# Designing a minibinder for Mediator subunit 21

The target is Mediator of RNA polymerase II transcription subunit 21 from Zymoseptoria tritici.

Target sequence: MDITDAPRTPPEADEREQYSQCVALIGERMFDDAVLLLRNLVAELEGRDRNAIPSKEFMLQEIGALRLLVHGLEGLGRDEEARRKEEEVEMKQLQLELMG

Starting binder: SVRRKKRELERLLRELRAEIRGKSPEAARDLRTMADAIEYGLSMVDVPEALLDFLIEKAIEARDRFRARQ

Modelled complex:
């Protein structure tokens, strides 16, 4: 009854709104907040990948989010983590190229 | 219109890439970040016009901030 009611606060905004928030946070050099939001965005996109047939549009969204995450991690000086994520970007770009 | 705003972003992308040329990756980090964001936005299917407006605004801010530091 009460636990199954609609939450008092709605869920997070869609991925496109989260993306604009990430861009704004990075532009204001709030890298801690940007990285937190970008990790959530990447996790949501990767979860959708498992539940749907991949498309070029969807893969471009994953690549875009990962590239921004790389910039955020570099802004924090977390260069090793940024390098690992950049490797993921490179692998996904190769996949995208093979798709057409 | 969406088409006009996409063309404006493409022009801004070229401007940012020209500003990045010859700079160290560290010196041009903010511009490189914005260029990547623009490229992502231009790749979206059915990109919302409000997102294009937002990207145009942020690209201009990044360019102006970079030029002010020169």
């Amino acid at each position: 009854m009460d636990i199954t009611d609609a939450p008092r606060t709605p869920p997070e905004a869609d991925e496109r709104e989260q993306y604009s928030q990430c861009v704004a946070l990075i532009g204001e050099r709030m890298f801690d907040d940007a990285v937190l939001l970008l990790r959530n965005l990447v996790a949501e996109l990767e979860g959708r990948d498992r539940n749907a047939i991949p498309s070029k549009e969807f893969m471009l969204q994953e690549i875009g989010a990962l590239r921004l995450l790389v910039h955020g991690l570099e802004g924090l000086g977390r260069d090793e983590e940024a390098r690992r994520k950049e490797e993921e970007v490179e692998m996904k770009q190769l996949q995208l190229e093979l798709m057409g | 219109s969406v088409r006009r705003k996409k063309r404006e972003l493409e022009r801004l992308l070229r401007e940012l890439r020209a500003e990045i040329r010859g700079k160290s990756p560290e010196a041009a980090r903010d511009l490189r970040t914005m260029a990547d964001a623009i490229e992502y936005g231009l790749s979206m299917v059915d990109v919302p016009e409000a997102l294009l407006d937002f990207l145009i605004e942020k690209a201009i801010e990044a360019r102006d901030r970079f030029r002010a530091r020169q």

Every structure and outcome here is a computed prediction, untested by experiment.

## Design 1

Problem: Summarise the binding consequence of the binder mutations D46R/F54W.

Solution: Reduced binding is predicted. A loop charge is reversed and an aromatic ring in helix 3 enlarged, but neither version docks convincingly, so contacts offer no explanation. The starting binder remains the working design.

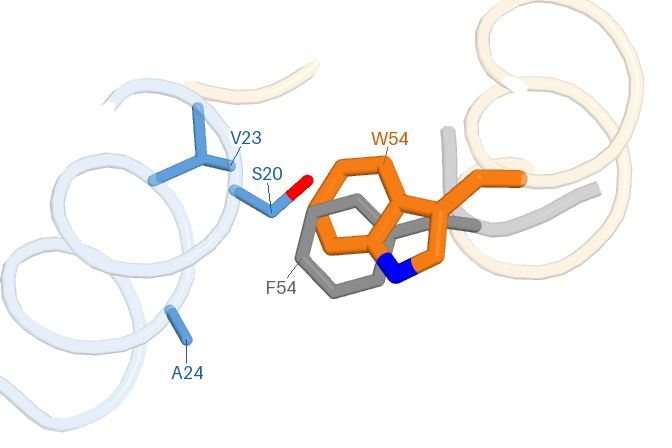
F54W near target Ser20, Val23 and Ala24, with the old side chain gray, the new one orange and target residues blue. The close-ups each come from a single predicted structure, whose polar contacts are dashed; the discussion ignores those that don't recur across predictions.

## Design 2

Problem: Does S43L show enhanced affinity over the working design?

Solution: No, predicted affinity is diminished. Leucine adds hydrophobic bulk to helix 2, but the binder still has no reliable placement to interpret. Ser43 stays.

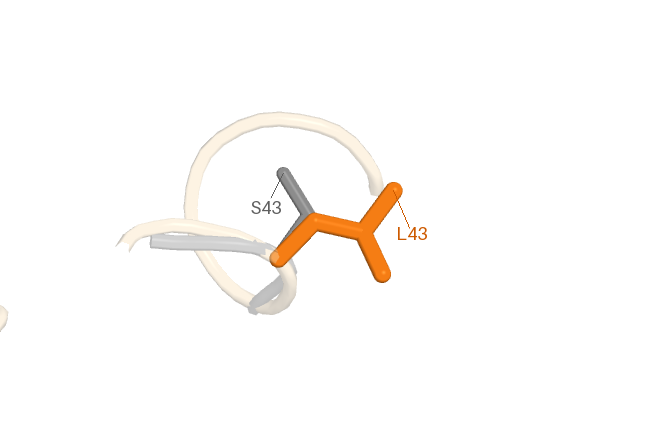
S43L, with the old binder overlaid on the new pose and no target residue close enough to draw.

## Design 3

Problem: Is V45R a gain or a loss for binding, in your view?

Solution: Seemingly a loss, as modelled. A long, charged side chain replaces a small hydrophobic one in the loop. Docking remains uncertain, leaving the cause unclear, and Val45 stays.

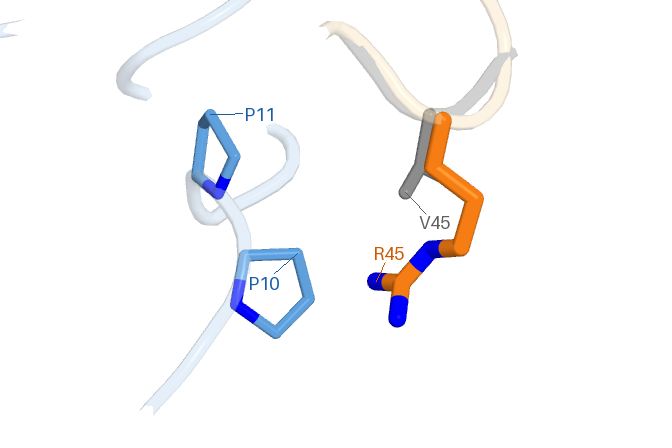
V45R near target Pro10 and Pro11, with the old binder overlaid on the new pose.

## Design 4

Problem: State how T33F alters the interaction between binder and target.

Solution: The predicted interaction is enhanced. A credible pose appears, with Phe33 in helix 2 resting against target Val23, Ile26, Leu68 and His71. The large ring probably anchors the binder on this mostly hydrophobic patch, which small, polar threonine would cover poorly. T33F enters the working design.

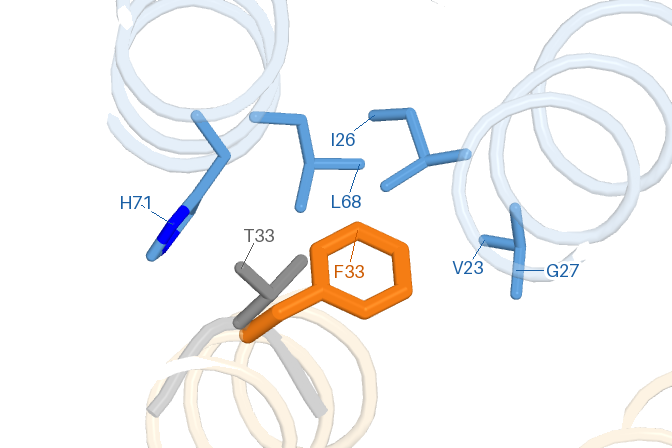
T33F among target Val23, Ile26, Gly27, Leu68 and His71.

## Design 5

Problem: If F54Q were adopted, would it be worth keeping for binding purposes?

Solution: No, predicted binding declines. Phe54 in helix 3 covers target Ser20, Val23 and Ala24, whereas glutamine reaches only Val23. Contacts also shift elsewhere, with binder Phe33 leaving Val23. A polar amide seems a poor cover for this surface, and Phe54 stays.

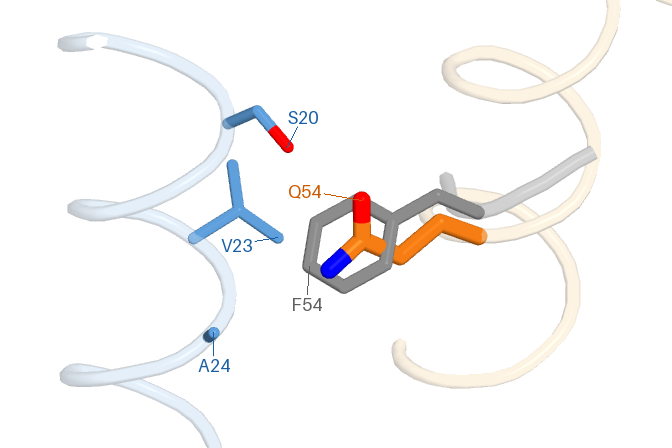
F54Q beside target Ser20, Val23 and Ala24.

## Design 6

Problem: Would Y40A likely compromise the binder's hold on the target?

Solution: Unlikely; the predicted hold stays about the same. Tyr40 in helix 2 touches target Tyr19, Gln61, Gly64, Ala65 and Leu68, while alanine retains only Tyr19. The contacts do not explain why losing so much costs so little. Tyr40 stays.

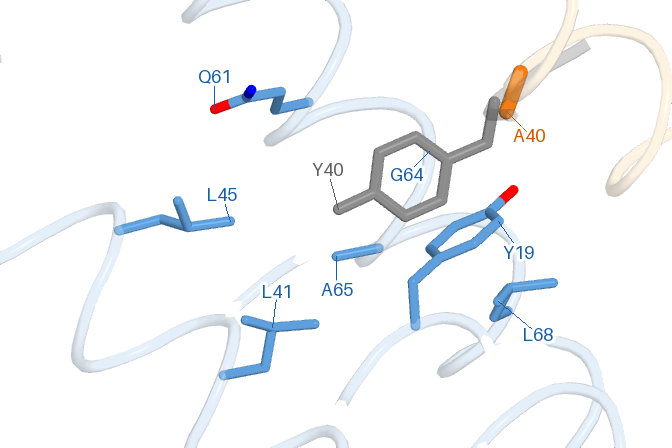
Y40A with target Tyr19, Gln61, Gly64, Ala65 and Leu68.

## Design 7

Problem: Summarise the binding consequence of S43P.

Solution: Greatly enhanced binding is predicted. Serine and proline both touch target Leu60, so the differences lie elsewhere. Binder Arg32 gains a salt bridge to target Glu74, and binder Phe33 and Ala37 reach target Gly27 and Val23, respectively. Meanwhile binder Glu39 loses its bridge to target Arg67, and binder Tyr40 leaves target Tyr19 and Gln61.

Proline restricts the backbone and may reshape the end of helix 2, which leucine would not do in the same way. S43P joins the working design.

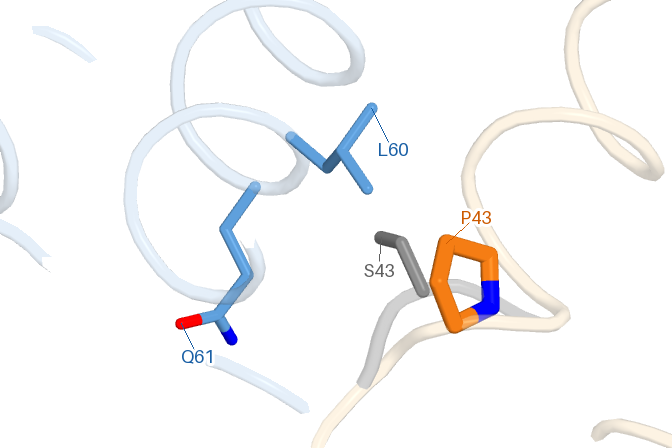
S43P beside target Leu60 and Gln61.

## Design 8

Problem: Does A59Y show enhanced affinity over the working design?

Solution: No, predicted affinity is sharply diminished. Neither side chain at this helix 3 position holds a contact with the target, yet the bridge from binder Arg32 to target Glu74 disappears. Tyrosine may crowd the binder's own helices. Ala59 stays.

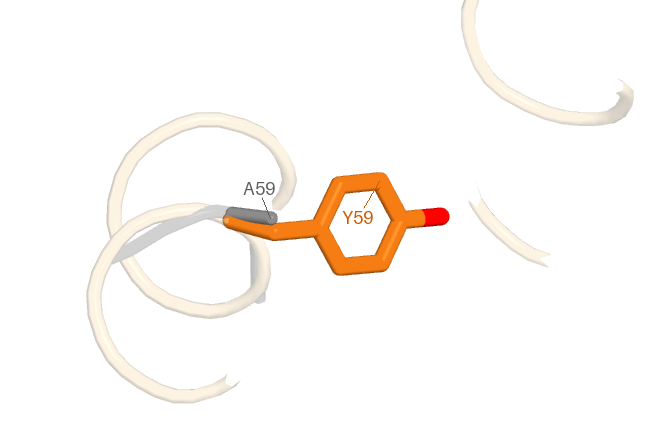
A59Y, with no target residue close enough to draw.

## Design 9

Problem: Would you judge L31A a gain or a loss for binding?

Solution: Seemingly a large loss, by prediction. Neither residue at this helix 2 position engages the target, but the pose moves. Binder Phe33 leaves target Val23 and Gly27, and the bridge to target Glu74 breaks. Leu31 probably supports the binder's fold, and it stays.

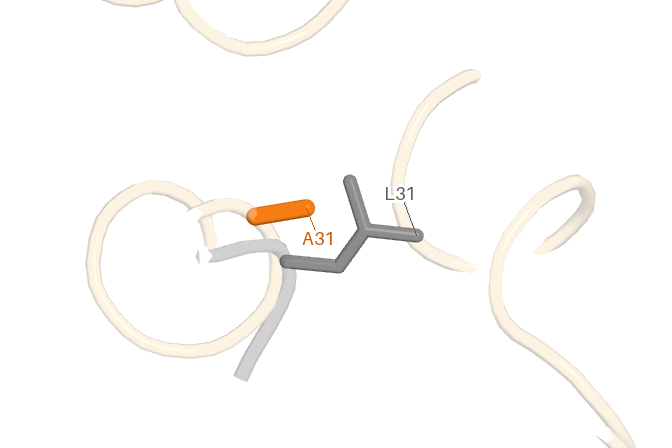
L31A, with no target residue near enough to show.

## Design 10

Problem: State how V47D/A62L alters the interaction with the target.

Solution: The modelled interaction is greatly enhanced. Neither loop position 47 nor helix 3 position 62 makes a lasting target contact, before or after. Instead, binder Val45 meets target Tyr19, binder Asp46 forms a salt bridge with target Arg16, and binder Phe54 reaches target Gly27. These gains come with lost contacts to target Glu74 and His71 and a lost backbone hydrogen bond from binder Ala37 to target Tyr19.

Aspartate might reposition the loop, and leucine might firm up the core, but their contributions cannot be separated. Both enter the working design.

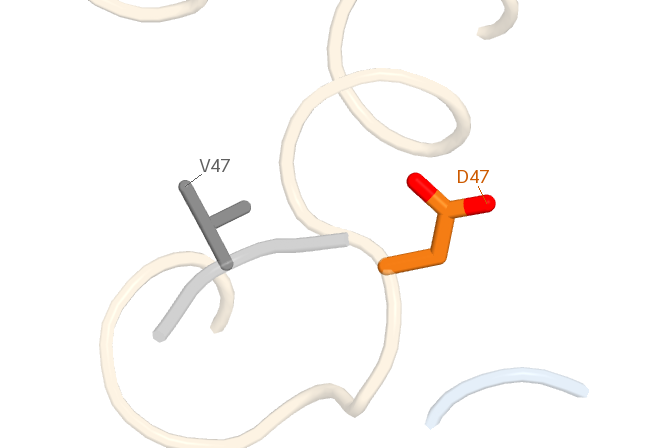
V47D, with the old binder overlaid on the new pose and no target residue within drawing range.

## Design 11

Problem: If F54Q were adopted in this new background, would it be worth keeping?

Solution: No, computed binding declines. Phe54 now lies across target Val23, Ala24 and Gly27, while glutamine only grazes the first two. Small target residues leave a shallow surface that likely suits a flat ring. Phe54 stays.

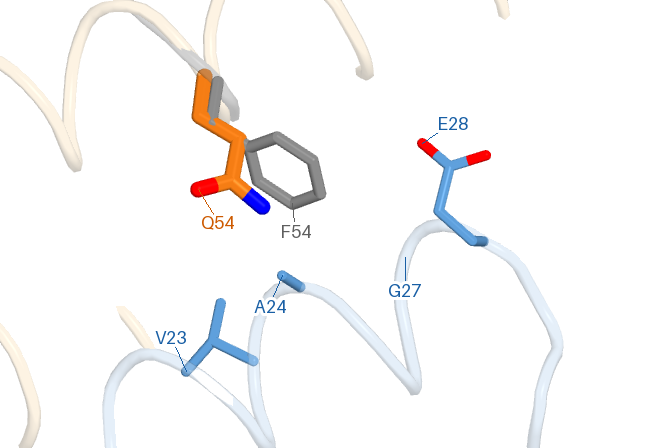
F54Q facing target Val23, Ala24, Gly27 and Glu28.

## Design 12

Problem: Would R32I likely compromise the binder's hold?

Solution: Unlikely; the expected hold is about the same. Arg32 in helix 2, already without its salt bridge, only brushes target His71. Isoleucine sits more fully against that residue, apparently to little effect. Arg32 stays.

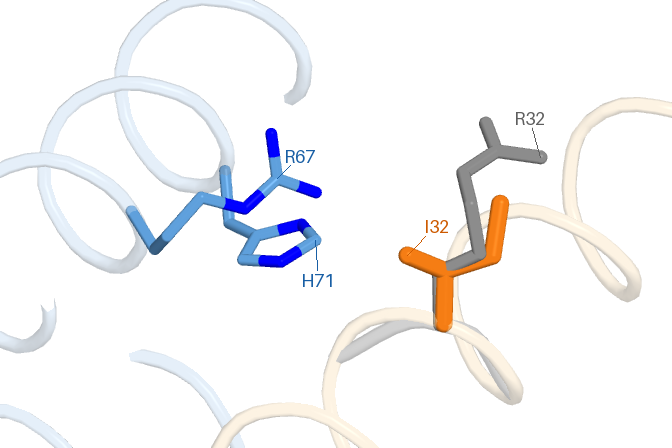
R32I near target Arg67 and His71.

## Design 13

Problem: Summarise the binding consequence of Y40F/R65D.

Solution: Greatly reduced binding is predicted. Binder Tyr40 now lies along target Leu60, Ile63, Gly64 and Arg67 and hydrogen-bonds to Gln93. Phenylalanine loses that bond and the Arg67 contact. In helix 3, R65D removes a positive charge near target Arg29, but aspartate finds no partner.

Some contacts form elsewhere, while those that binder Val45, Asp46 and Phe54 gained in design 10 vanish. Neither mutation can be blamed alone, and neither is kept.

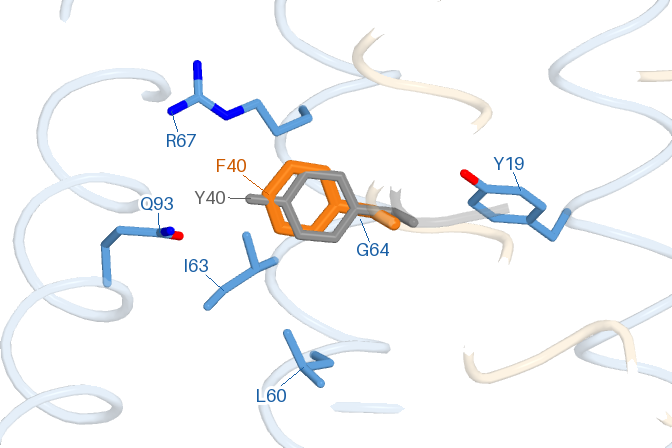
Y40F with target Tyr19, Leu60, Ile63, Gly64, Arg67 and Gln93.

## Design 14

Problem: Does F33H show enhanced affinity over the working design?

Solution: No, modelled affinity is much diminished. Histidine keeps target Val23, Ile26 and His71 but loses Gly27 and Leu68. Binder Val45 and Phe54 also slip from target Tyr19 and Val23, respectively. The smaller, more polar ring probably fills the patch less well. Phe33 stays.

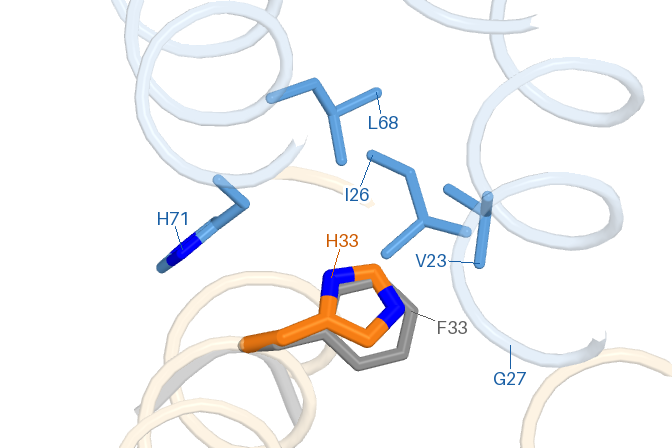
F33H among target Val23, Ile26, Gly27, Leu68 and His71.

## Design 15

Problem: In your view, is R65N a gain or a loss for binding?

Solution: Seemingly neither; the prediction is a wash. Asparagine removes the like-charge pairing of binder Arg65 with target Arg29 and makes no stable contact of its own. That repulsion appears to cost little, and Arg65 stays.

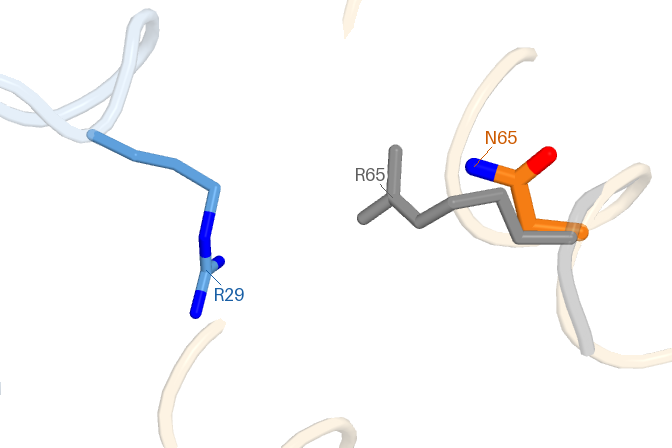
R65N near target Arg29.

## Design 16

Problem: State how Y40F alone alters the interaction.

Solution: The predicted interaction is diminished. The ring still meets target Ile63, Gly64 and Arg67, but loses Leu60 and, lacking a hydroxyl, the hydrogen bond to Gln93. That bond may explain why position 40 matters now, since it was absent when alanine was tolerated. The decline is smaller than in design 13, suggesting that R65D added harm there. Tyr40 stays.

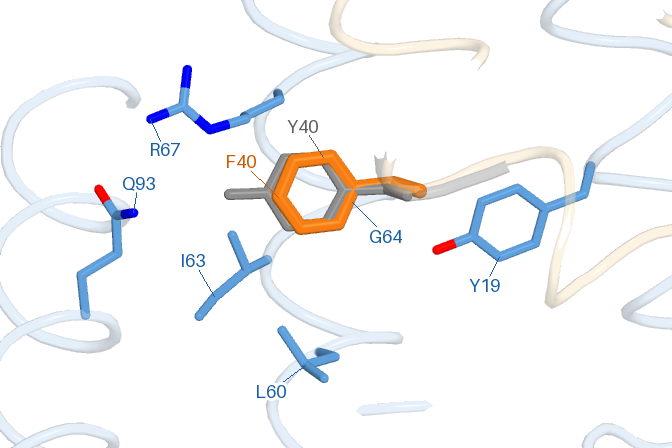
Y40F beside target Leu60, Ile63, Gly64, Arg67 and Gln93.

## Design 17

Problem: If F33R/Y40I were adopted, would it be worth keeping?

Solution: No, predicted binding declines steeply. With both aromatic residues of helix 2 replaced, the binder no longer docks reliably. Arginine brings charge to a hydrophobic patch, and isoleucine cannot hydrogen-bond to target Gln93. Either or both could be responsible, and neither is kept.

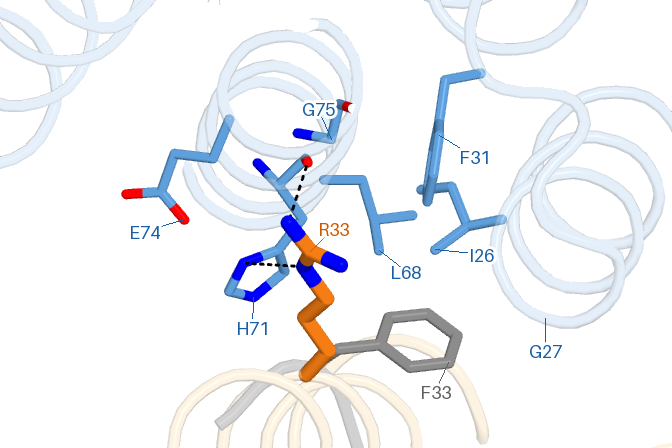
F33R near target Ile26, Phe31, Leu68, His71 and Glu74.

## Design 18

Problem: Would F33Y/F54V likely compromise the binder's hold?

Solution: Yes, the predicted hold weakens. Binder Tyr33 preserves the contacts of phenylalanine and adds hydrogen bonds to the backbone of target Val23 and Gly27. Binder Val54, however, loses touch with target Val23, Ala24 and Gly27. The shorter side chain is the plausible cost, though F33Y is not tested alone. Neither is kept.

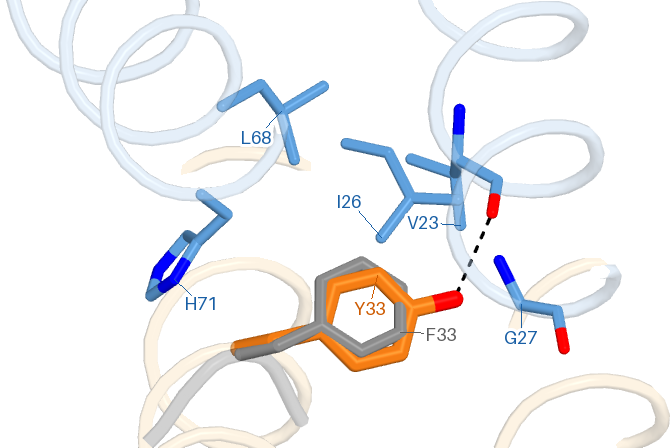
F33Y among target Val23, Ile26, Gly27, Leu68 and His71.

## What this target wants

The best overall is design 10, carrying T33F/S43P/V47D/A62L. It is predicted to bind far better than the starting binder, with a confidently modelled interface.

Final binder: SVRRKKRELERLLRELRAEIRGKSPEAARDLRFMADAIEYGLPMVDDPEALLDFLIEKAIELRDRFRARQ

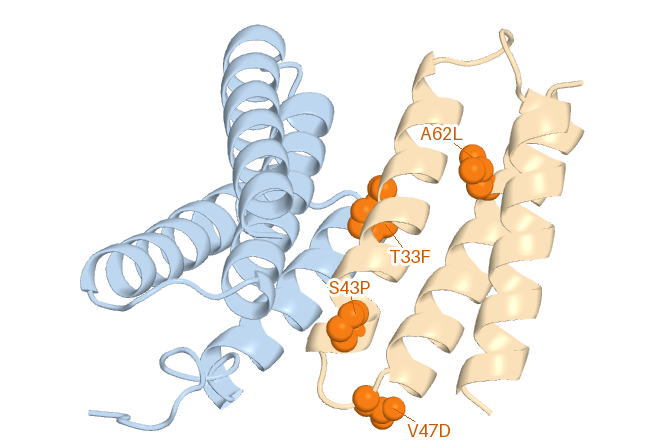
The final complex, with the target pale blue, the binder pale orange and side chains that differ from the start as orange spheres.

The predictions favor aromatic side chains at binder positions 33, 40 and 54. Phe33 fills the patch around target Val23, Ile26 and Leu68, and Phe54 covers target Val23, Ala24 and Gly27. In the final pose, position 40 prefers tyrosine, which lies along the target helix from Leu60 to Arg67 and offers a hydroxyl to Gln93.

Around these, binder Met44 and Val45 nestle against target Tyr19, which also hydrogen-bonds to the backbone of binder Gly41. Salt bridges join binder Asp30, Asp36, Asp46 and Lys58 to target Arg29, Arg67, Arg16 and Glu28, respectively, though their individual worth is not established.

The predictions also favor residues that seem to shape the binder itself: Pro43, Leu31, a small Ala59, and Asp47 together with Leu62. Positions 32 and 65 tolerate isoleucine and asparagine, respectively, without benefit. They argue against small or strongly polar replacements for Phe33 and Phe54, removing the Tyr40 hydroxyl, shrinking Leu31 and adding bulk at position 59.